Recognition of a bacterial RelE/StbE toxin by a nanobody

A protein surface that mixes hydrocarbon with charge poses a double problem: a binder must displace water from the nonpolar groups without stranding the polar ones. The site examined here, on a bacterial addiction module toxin of the RelE/StbE family, was of this kind, with aromatic rings, small aliphatic groups and charged side chains spread over helices and a neighbouring strand. All structures and changes in binding were computed predictions, not laboratory measurements.

The target sequence was: MIWAVEFLPEAEDDFSRLDGSRQRLIAKAIEKARKNPLPSTEGGYGKPLGNHSVSALAELLKIKLKQQGLRIVYRLQRTDTRMLIIVIGVRTDGEVYKETQRRIDRHK

The starting nanobody was: DVQLVESGGGLVQPGGSLRLSCAASGFSIRVYVVGWFRQAPGKEREFIGAIDGLLNEIFYAISEKGRFTISRDNSKNTLYLQMNSLRPEDTAVYYCAKSIYSPSDDPSAYDYWGQGTLVTVSS

Residues are numbered sequentially along each chain, not by an antibody scheme. Every swap was made in the nanobody, and each mutant was compared with its parent, the best design up to that point.

With Phe27→His in CDR1 and Leu54→Phe in CDR2, predicted binding came out far weaker than for the parent. Phe27 had only grazed target Glu12, whereas Leu54 had rested in a nonpolar patch formed by target Phe7, Phe15, Ala27 and Ile30. The mutant could not be placed reliably on the toxin. A rigid ring may have fitted that patch poorly, but the effects of the two swaps could not be separated.

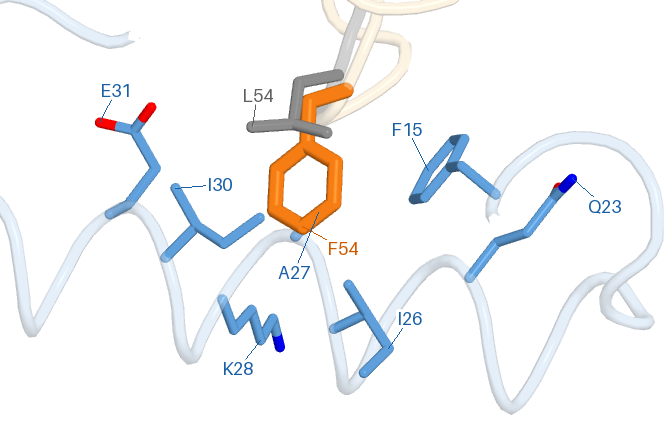
Leu54→Phe overlaid on the parent's pose near target Phe15, Ala27 and Ile30, with the old side chain gray, the new one orange and target residues blue. Only one of the repeated predictions is pictured each time, with dashes for its possible hydrogen bonds; the description keeps to bonds found in a majority of the models.

In terms of modelled binding, Leu54→Gln was a long step backward, and no dependable pose emerged. Glutamine is close to leucine in size but ends in an amide. Target Phe7, Phe15, Ala27 and Ile30 offered no side-chain hydrogen bonds, so the cost of stripping water from that amide probably went unpaid.

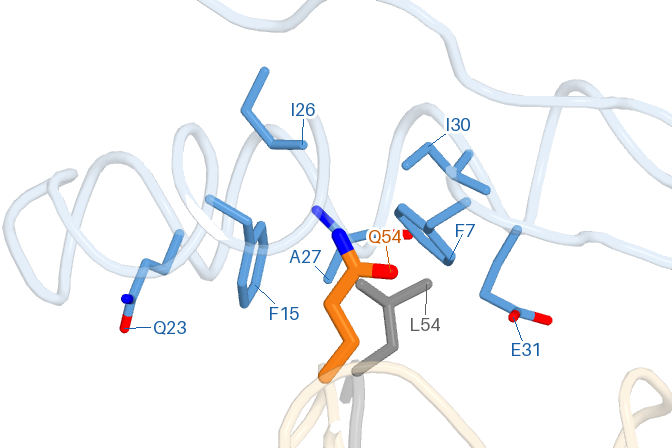
Leu54→Gln overlaid on the parent's pose, with target Phe7, Phe15, Ala27 and Ile30.

For Leu54→Ile, the computed verdict was a loss. Isoleucine still lay against target Phe7, Phe15 and Ala27 but no longer reached Ile30. Because the two isomers differ in where they branch, the result suggested that the patch was sensitive to shape as well as polarity.

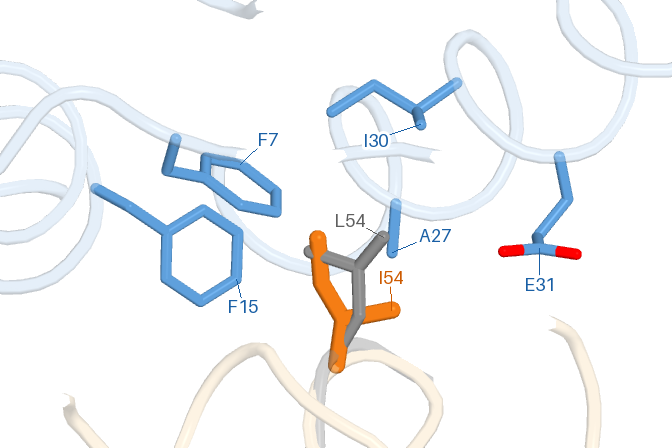
Leu54→Ile among target Phe7, Phe15, Ala27 and Ile30.

With Ser28→Lys in CDR1 and Leu54→Phe, expected binding fell far below the parent's. Ser28 had leaned on target Glu12 and shared a backbone hydrogen bond with it. Lysine might in principle pair with that acid, but the mutant gave no trustworthy pose in which to check. The phenylalanine at the nonpolar patch was again a suspect, though not an isolated one.

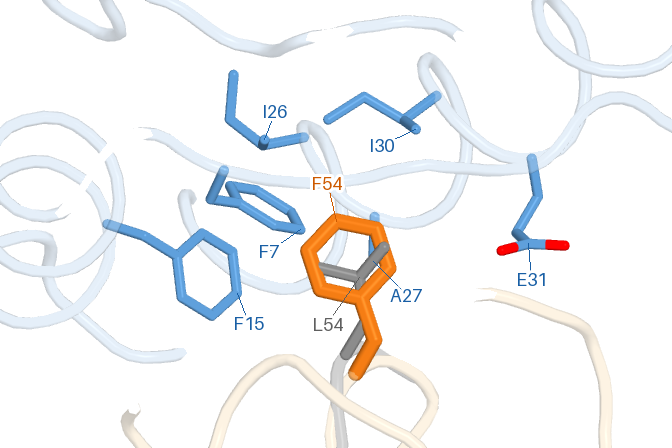
Leu54→Phe beside target Phe7, Phe15, Ala27 and Ile30.

Tyr101→Glu, in CDR3, was a step backward in predicted binding. The tyrosine had covered target Trp3 and Ala4, while the glutamate made only glancing contact with target Arg34. Proximity to an opposite charge was apparently poor compensation for the packing of a broad ring.

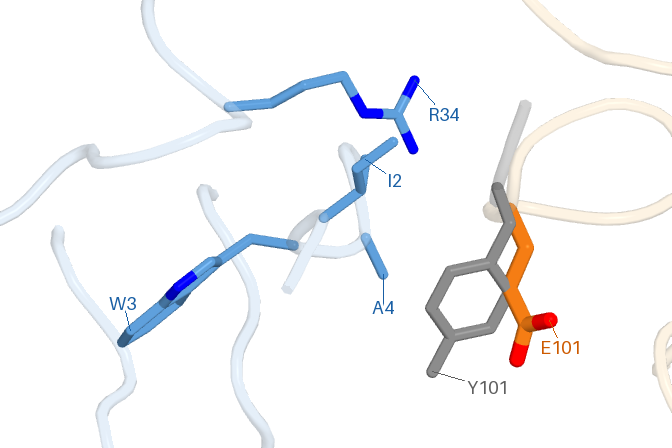
Tyr101→Glu with target Ile2, Trp3, Ala4 and Arg34.

The prediction for Val31→Thr, in CDR1, was a heavy loss. Valine had nestled against target Phe7, Glu12 and Phe15, and the mutant had no well-defined position on the toxin. Threonine has nearly the same shape, with a hydroxyl in place of a methyl, so polarity beside the two target rings was the likely cause.

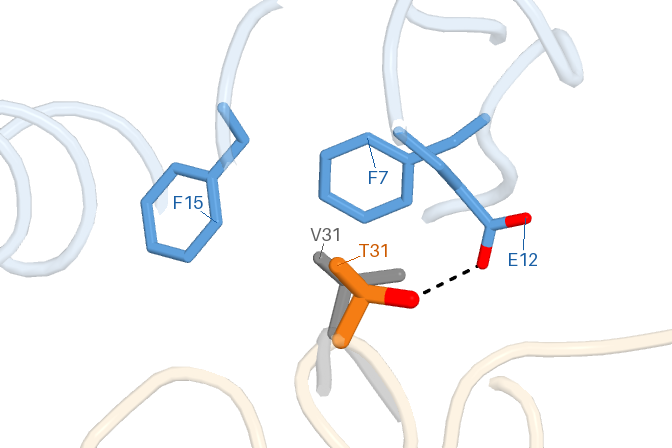
Val31→Thr beside target Phe7, Glu12 and Phe15.

With Leu54→Val and the CDR3 swap Ser102→Trp, computed binding came out far weaker, and the arrangement of the complex became uncertain. Valine may have been too short to span leucine's patch. Ser102 had only brushed target Glu31 and Arg34, but a bulky indole could have crowded them, so either swap might have been responsible.

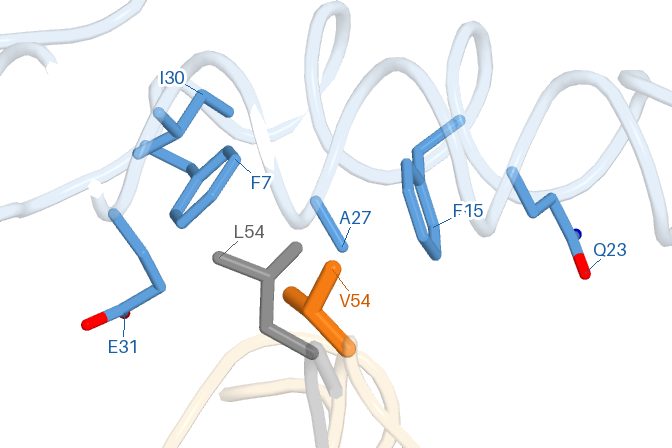
Leu54→Val overlaid on the parent's pose, with target Phe7, Phe15, Ala27 and Ile30.

In terms of predicted binding, Phe27→His together with Leu55→Ile in CDR2 was a large setback. In the parent, Phe27 lay at the fringe by target Glu12, and Leu55 rested on the helix bearing target Ala27 and Glu31. No reliable pose remained, and these modest contacts did not explain so large a change.

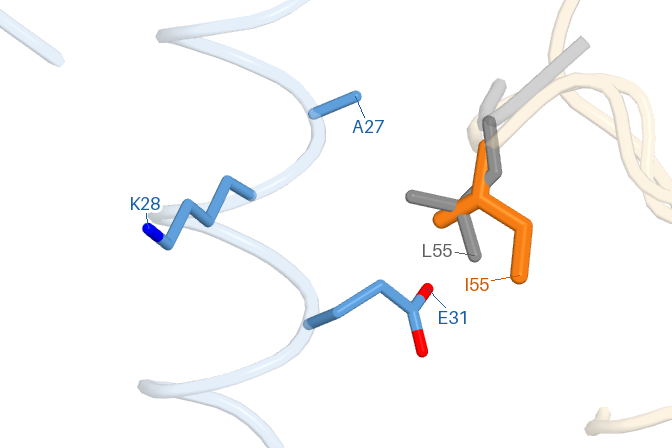
Leu55→Ile near target Ala27, Lys28 and Glu31.

For the adjacent CDR1 swaps Val31→Pro and Tyr32→Phe, the modelled verdict was a severe loss, without a convincing pose. Tyr32 had lain along target Glu6 and Phe7 and hydrogen-bonded to the backbone of the latter. Phenylalanine lacks the hydroxyl for that bond, and proline could have bent the loop or disturbed the packing that valine supplied. Their separate shares were unknown.

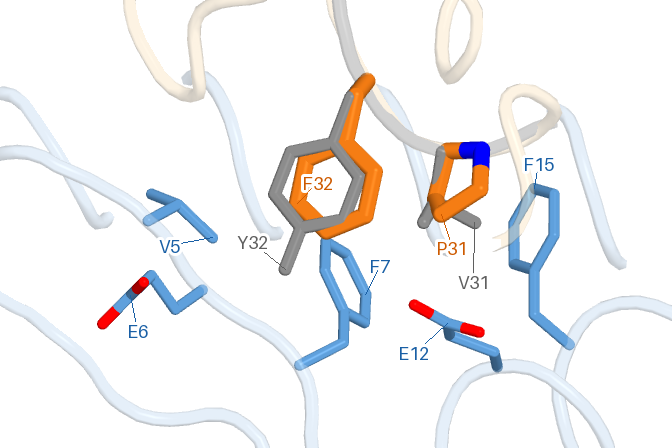
Val31→Pro and Tyr32→Phe overlaid on the parent's pose, with target Glu6, Phe7, Glu12 and Phe15.

With Leu54→Tyr, predicted binding came out weaker than for the parent. Tyrosine kept leucine's nonpolar partners, pressed against target Glu31, and hydrogen-bonded to both that residue and target Arg34. Elsewhere, however, binder Tyr101 lost its contact with target Trp3. The larger ring may have been accommodated only by shifting the nanobody, at a cost the new bonds did not cover.

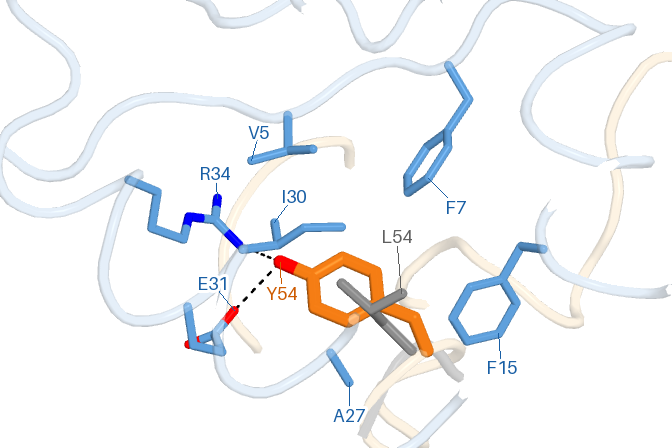
Leu54→Tyr with target Phe7, Phe15, Ile30, Glu31 and Arg34.

In terms of computed binding, Ile100→Leu in CDR3 was an improvement, and this mutant became the parent. Leucine preserved the main-chain pairing with target Val5, the backbone hydrogen bond to target Arg34 and the packing on target Ala4. Contact with target Glu6 lapsed in this model, while binder Tyr101 gained target Ile2. Moving the branch away from the backbone may have let the loop settle better along the strand.

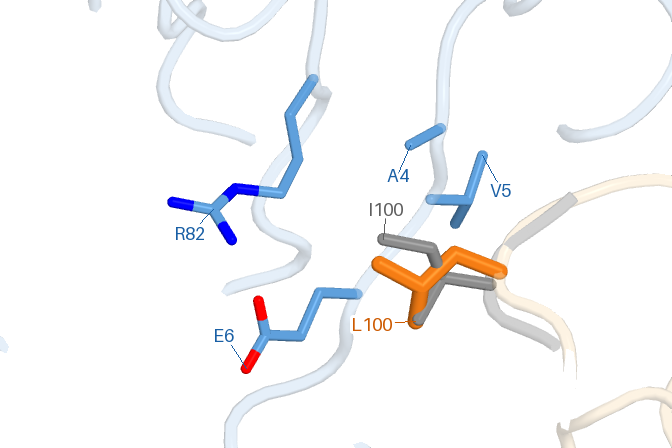
Ile100→Leu beside target Ala4, Val5, Glu6 and Arg82.

For Arg30→Met, in CDR1, the predicted verdict was a gain, and the swap was carried forward with Leu100. In the parent, arginine had touched target Phe15 and hydrogen-bonded to target Gln23. Methionine gave up that bond and lay across target Phe15 and Ser16. A flexible, uncharged chain plausibly covered this helical surface at a lower cost in desolvation.

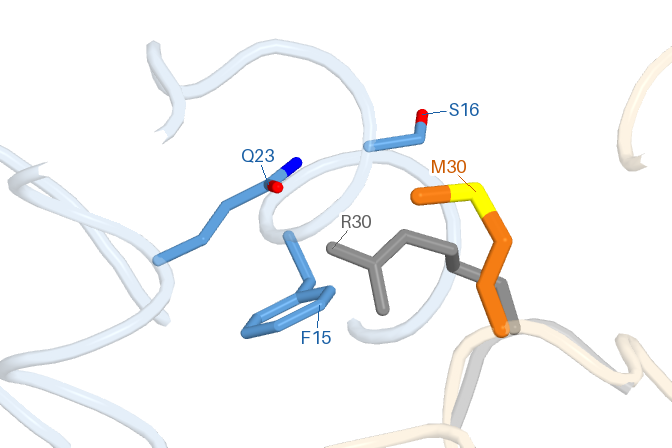
Arg30→Met with target Phe15, Ser16 and Gln23.

With Ser28→Asn, modelled binding came out about equal to the parent's, and serine was retained. Both residues sat against target Glu12 and made the same backbone hydrogen bond. An interaction involving the main chain could reasonably be indifferent to an exchange of small polar side chains.

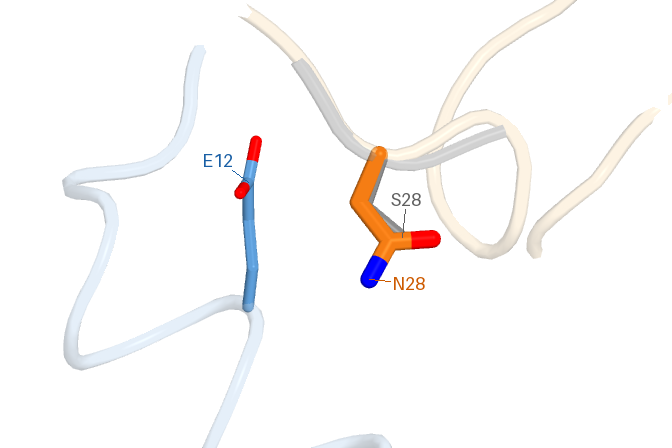
Ser28→Asn beside target Glu12.

Met30→Ala combined with the reversion Leu100→Ile was a step backward in expected binding. Alanine scarcely reached target Phe15 and Ser16, which methionine had covered. Isoleucine kept the backbone bonds and added contact with target Glu6, yet it had been the less favored isomer when compared alone. Both swaps may therefore have contributed.

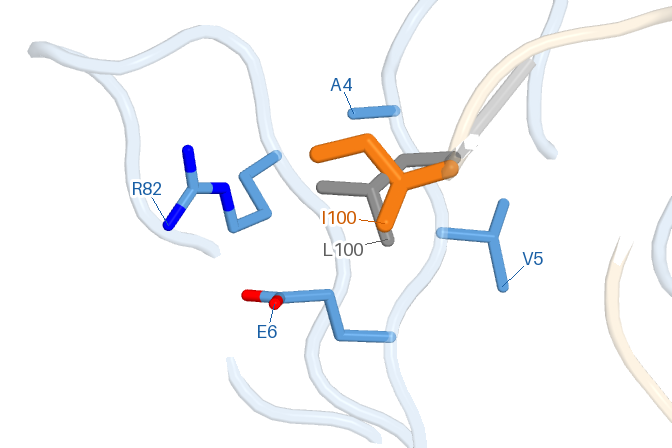
Leu100→Ile beside target Ala4, Val5, Glu6 and Arg82.

The computed result for Leu54→Phe with Ser102→Asp was a large loss, and the nanobody could not be positioned with confidence. In this parent, Ser102 hydrogen-bonded to target Glu31, so aspartate would have brought like charges together. Every mutant bearing Phe54 had fared very badly, which cast suspicion on the ring, although it was always accompanied by another swap.

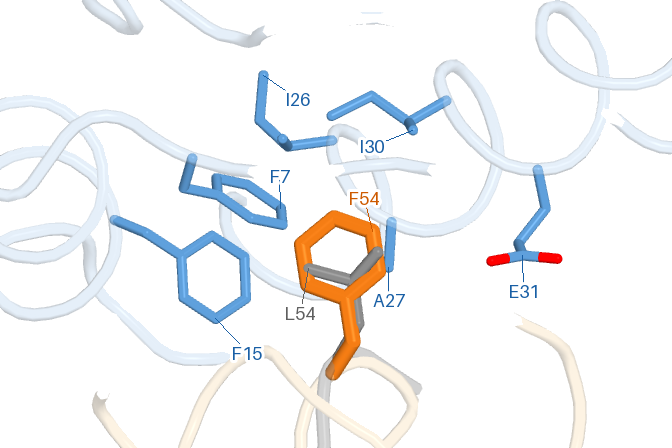
Leu54→Phe among target Phe7, Phe15, Ala27, Ile30 and Glu31.

With Met30→Asp, predicted binding came out far weaker than for the parent. No credible pose replaced the one in which methionine covered target Phe15 and Ser16. Arginine had been tolerated here, perhaps because it carries its charge at the end of a long chain. Aspartate would hold a strongly hydrated negative group near the ring and offer little hydrocarbon.

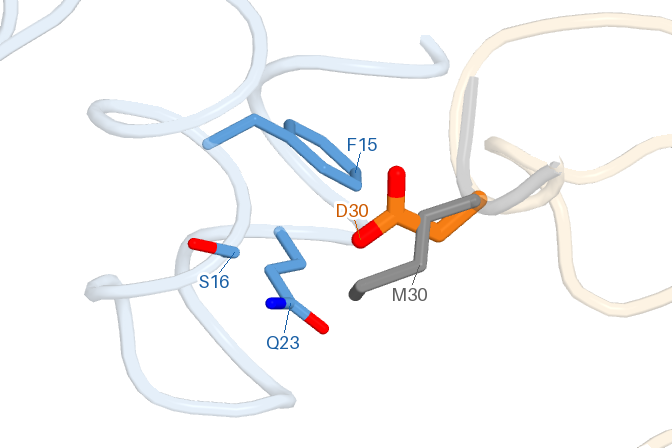
Met30→Asp overlaid on the parent's pose, with target Phe15, Ser16 and Gln23.

In terms of modelled binding, Val33→Thr in CDR1 with Asp52→His in CDR2 was an improvement, and both swaps passed into the parent. Asp52 had sat close to the like charge of target Glu31, whereas histidine packed against that glutamate and hydrogen-bonded to it. Position 33 made no persistent target contact in either form. Relief of repulsion was the natural reading, but an indirect contribution from threonine could not be excluded.

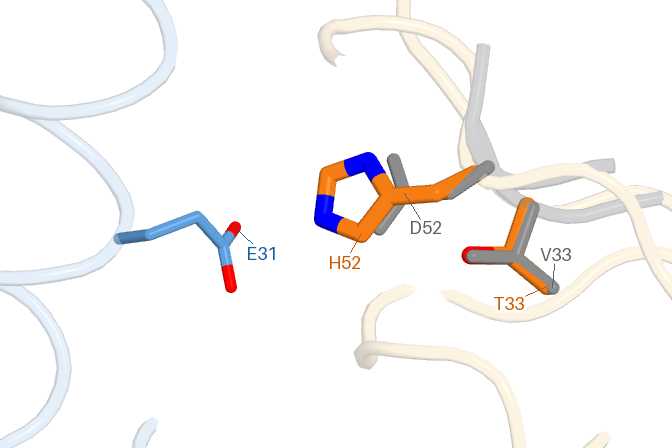
Asp52→His and Val33→Thr, shown with target Glu31.

For Tyr32→Lys with Leu54→Tyr, the predicted verdict was a heavy loss. Lysine formed a salt bridge with target Glu6 but surrendered both the packing on target Phe7 and the bond to its backbone. Tyr54 covered the nonpolar patch, reached target Val5 and again bonded to target Glu31 and Arg34, while binder Ser102 lost its own bond to that glutamate. The new polar links seemingly did not make up for those displaced.

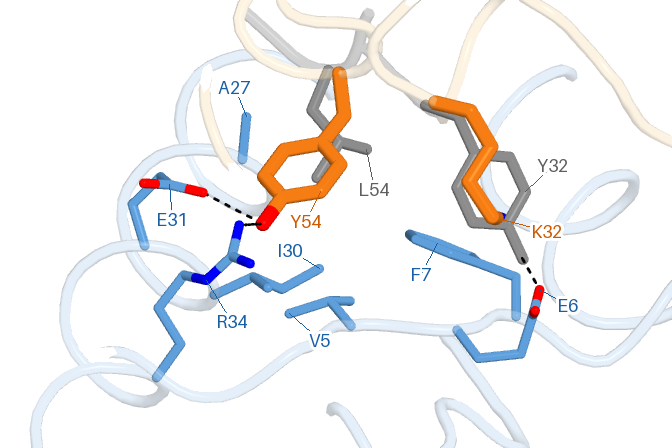
Tyr32→Lys and Leu54→Tyr with target Val5, Glu6, Phe7, Glu31 and Arg34.

With Tyr101→Phe, computed binding came out weaker, and tyrosine stayed. Phenylalanine lay against target Ile2, Trp3 and Ala4 just as tyrosine had, so the contacts did not explain the preference for the hydroxyl.

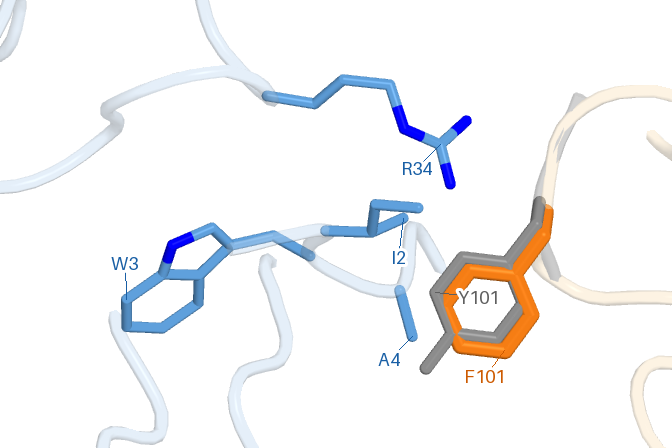
Tyr101→Phe with target Ile2, Trp3, Ala4 and Arg34.

The best design of the series carried Arg30→Met, Val33→Thr, Asp52→His and Ile100→Leu. It ranked far above the starting nanobody in predicted binding, and its interface was modelled with confidence.

Its sequence was: DVQLVESGGGLVQPGGSLRLSCAASGFSIMVYTVGWFRQAPGKEREFIGAIHGLLNEIFYAISEKGRFTISRDNSKNTLYLQMNSLRPEDTAVYYCAKSLYSPSDDPSAYDYWGQGTLVTVSS

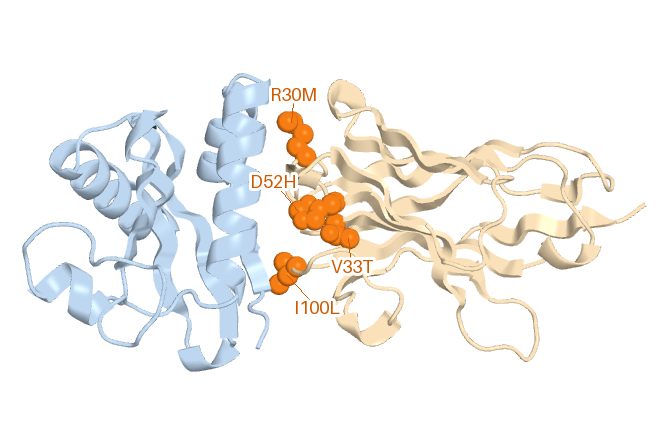
The whole final complex, with the target pale blue, the binder pale orange and the side chains that differ from the start as orange spheres.

Taken together, the predictions favored closely fitted, nonpolar side chains around target Phe7, Phe15, Ala27 and Ile30. On the binder, that meant leucine at 54, valine at 31 and a long, uncharged methionine at 30, with Leu55 alongside on target Ala27. Along the target strand they favored packing combined with backbone recognition. Binder Tyr32 bonded to the main chain of target Phe7, and Leu100 paired with target Val5 while resting, in the final model, on target Ala4 and Glu6. Tyrosine was the preferred residue at binder position 101, over target Ile2, Trp3 and Ala4.

At the target's acidic residues, the favored design used hydrogen bonds: binder His52 and Ser102 met target Glu31, and either serine or asparagine at binder position 28 served for target Glu12. The predictions argued against polar replacements at binder positions 31 and 54, against changing the size or branching of Leu54, and against acids at 30 and 101 or, less certainly, opposite target Glu31. Added hydrogen bonds and salt bridges brought no predicted advantage when existing aromatic packing was lost along with them.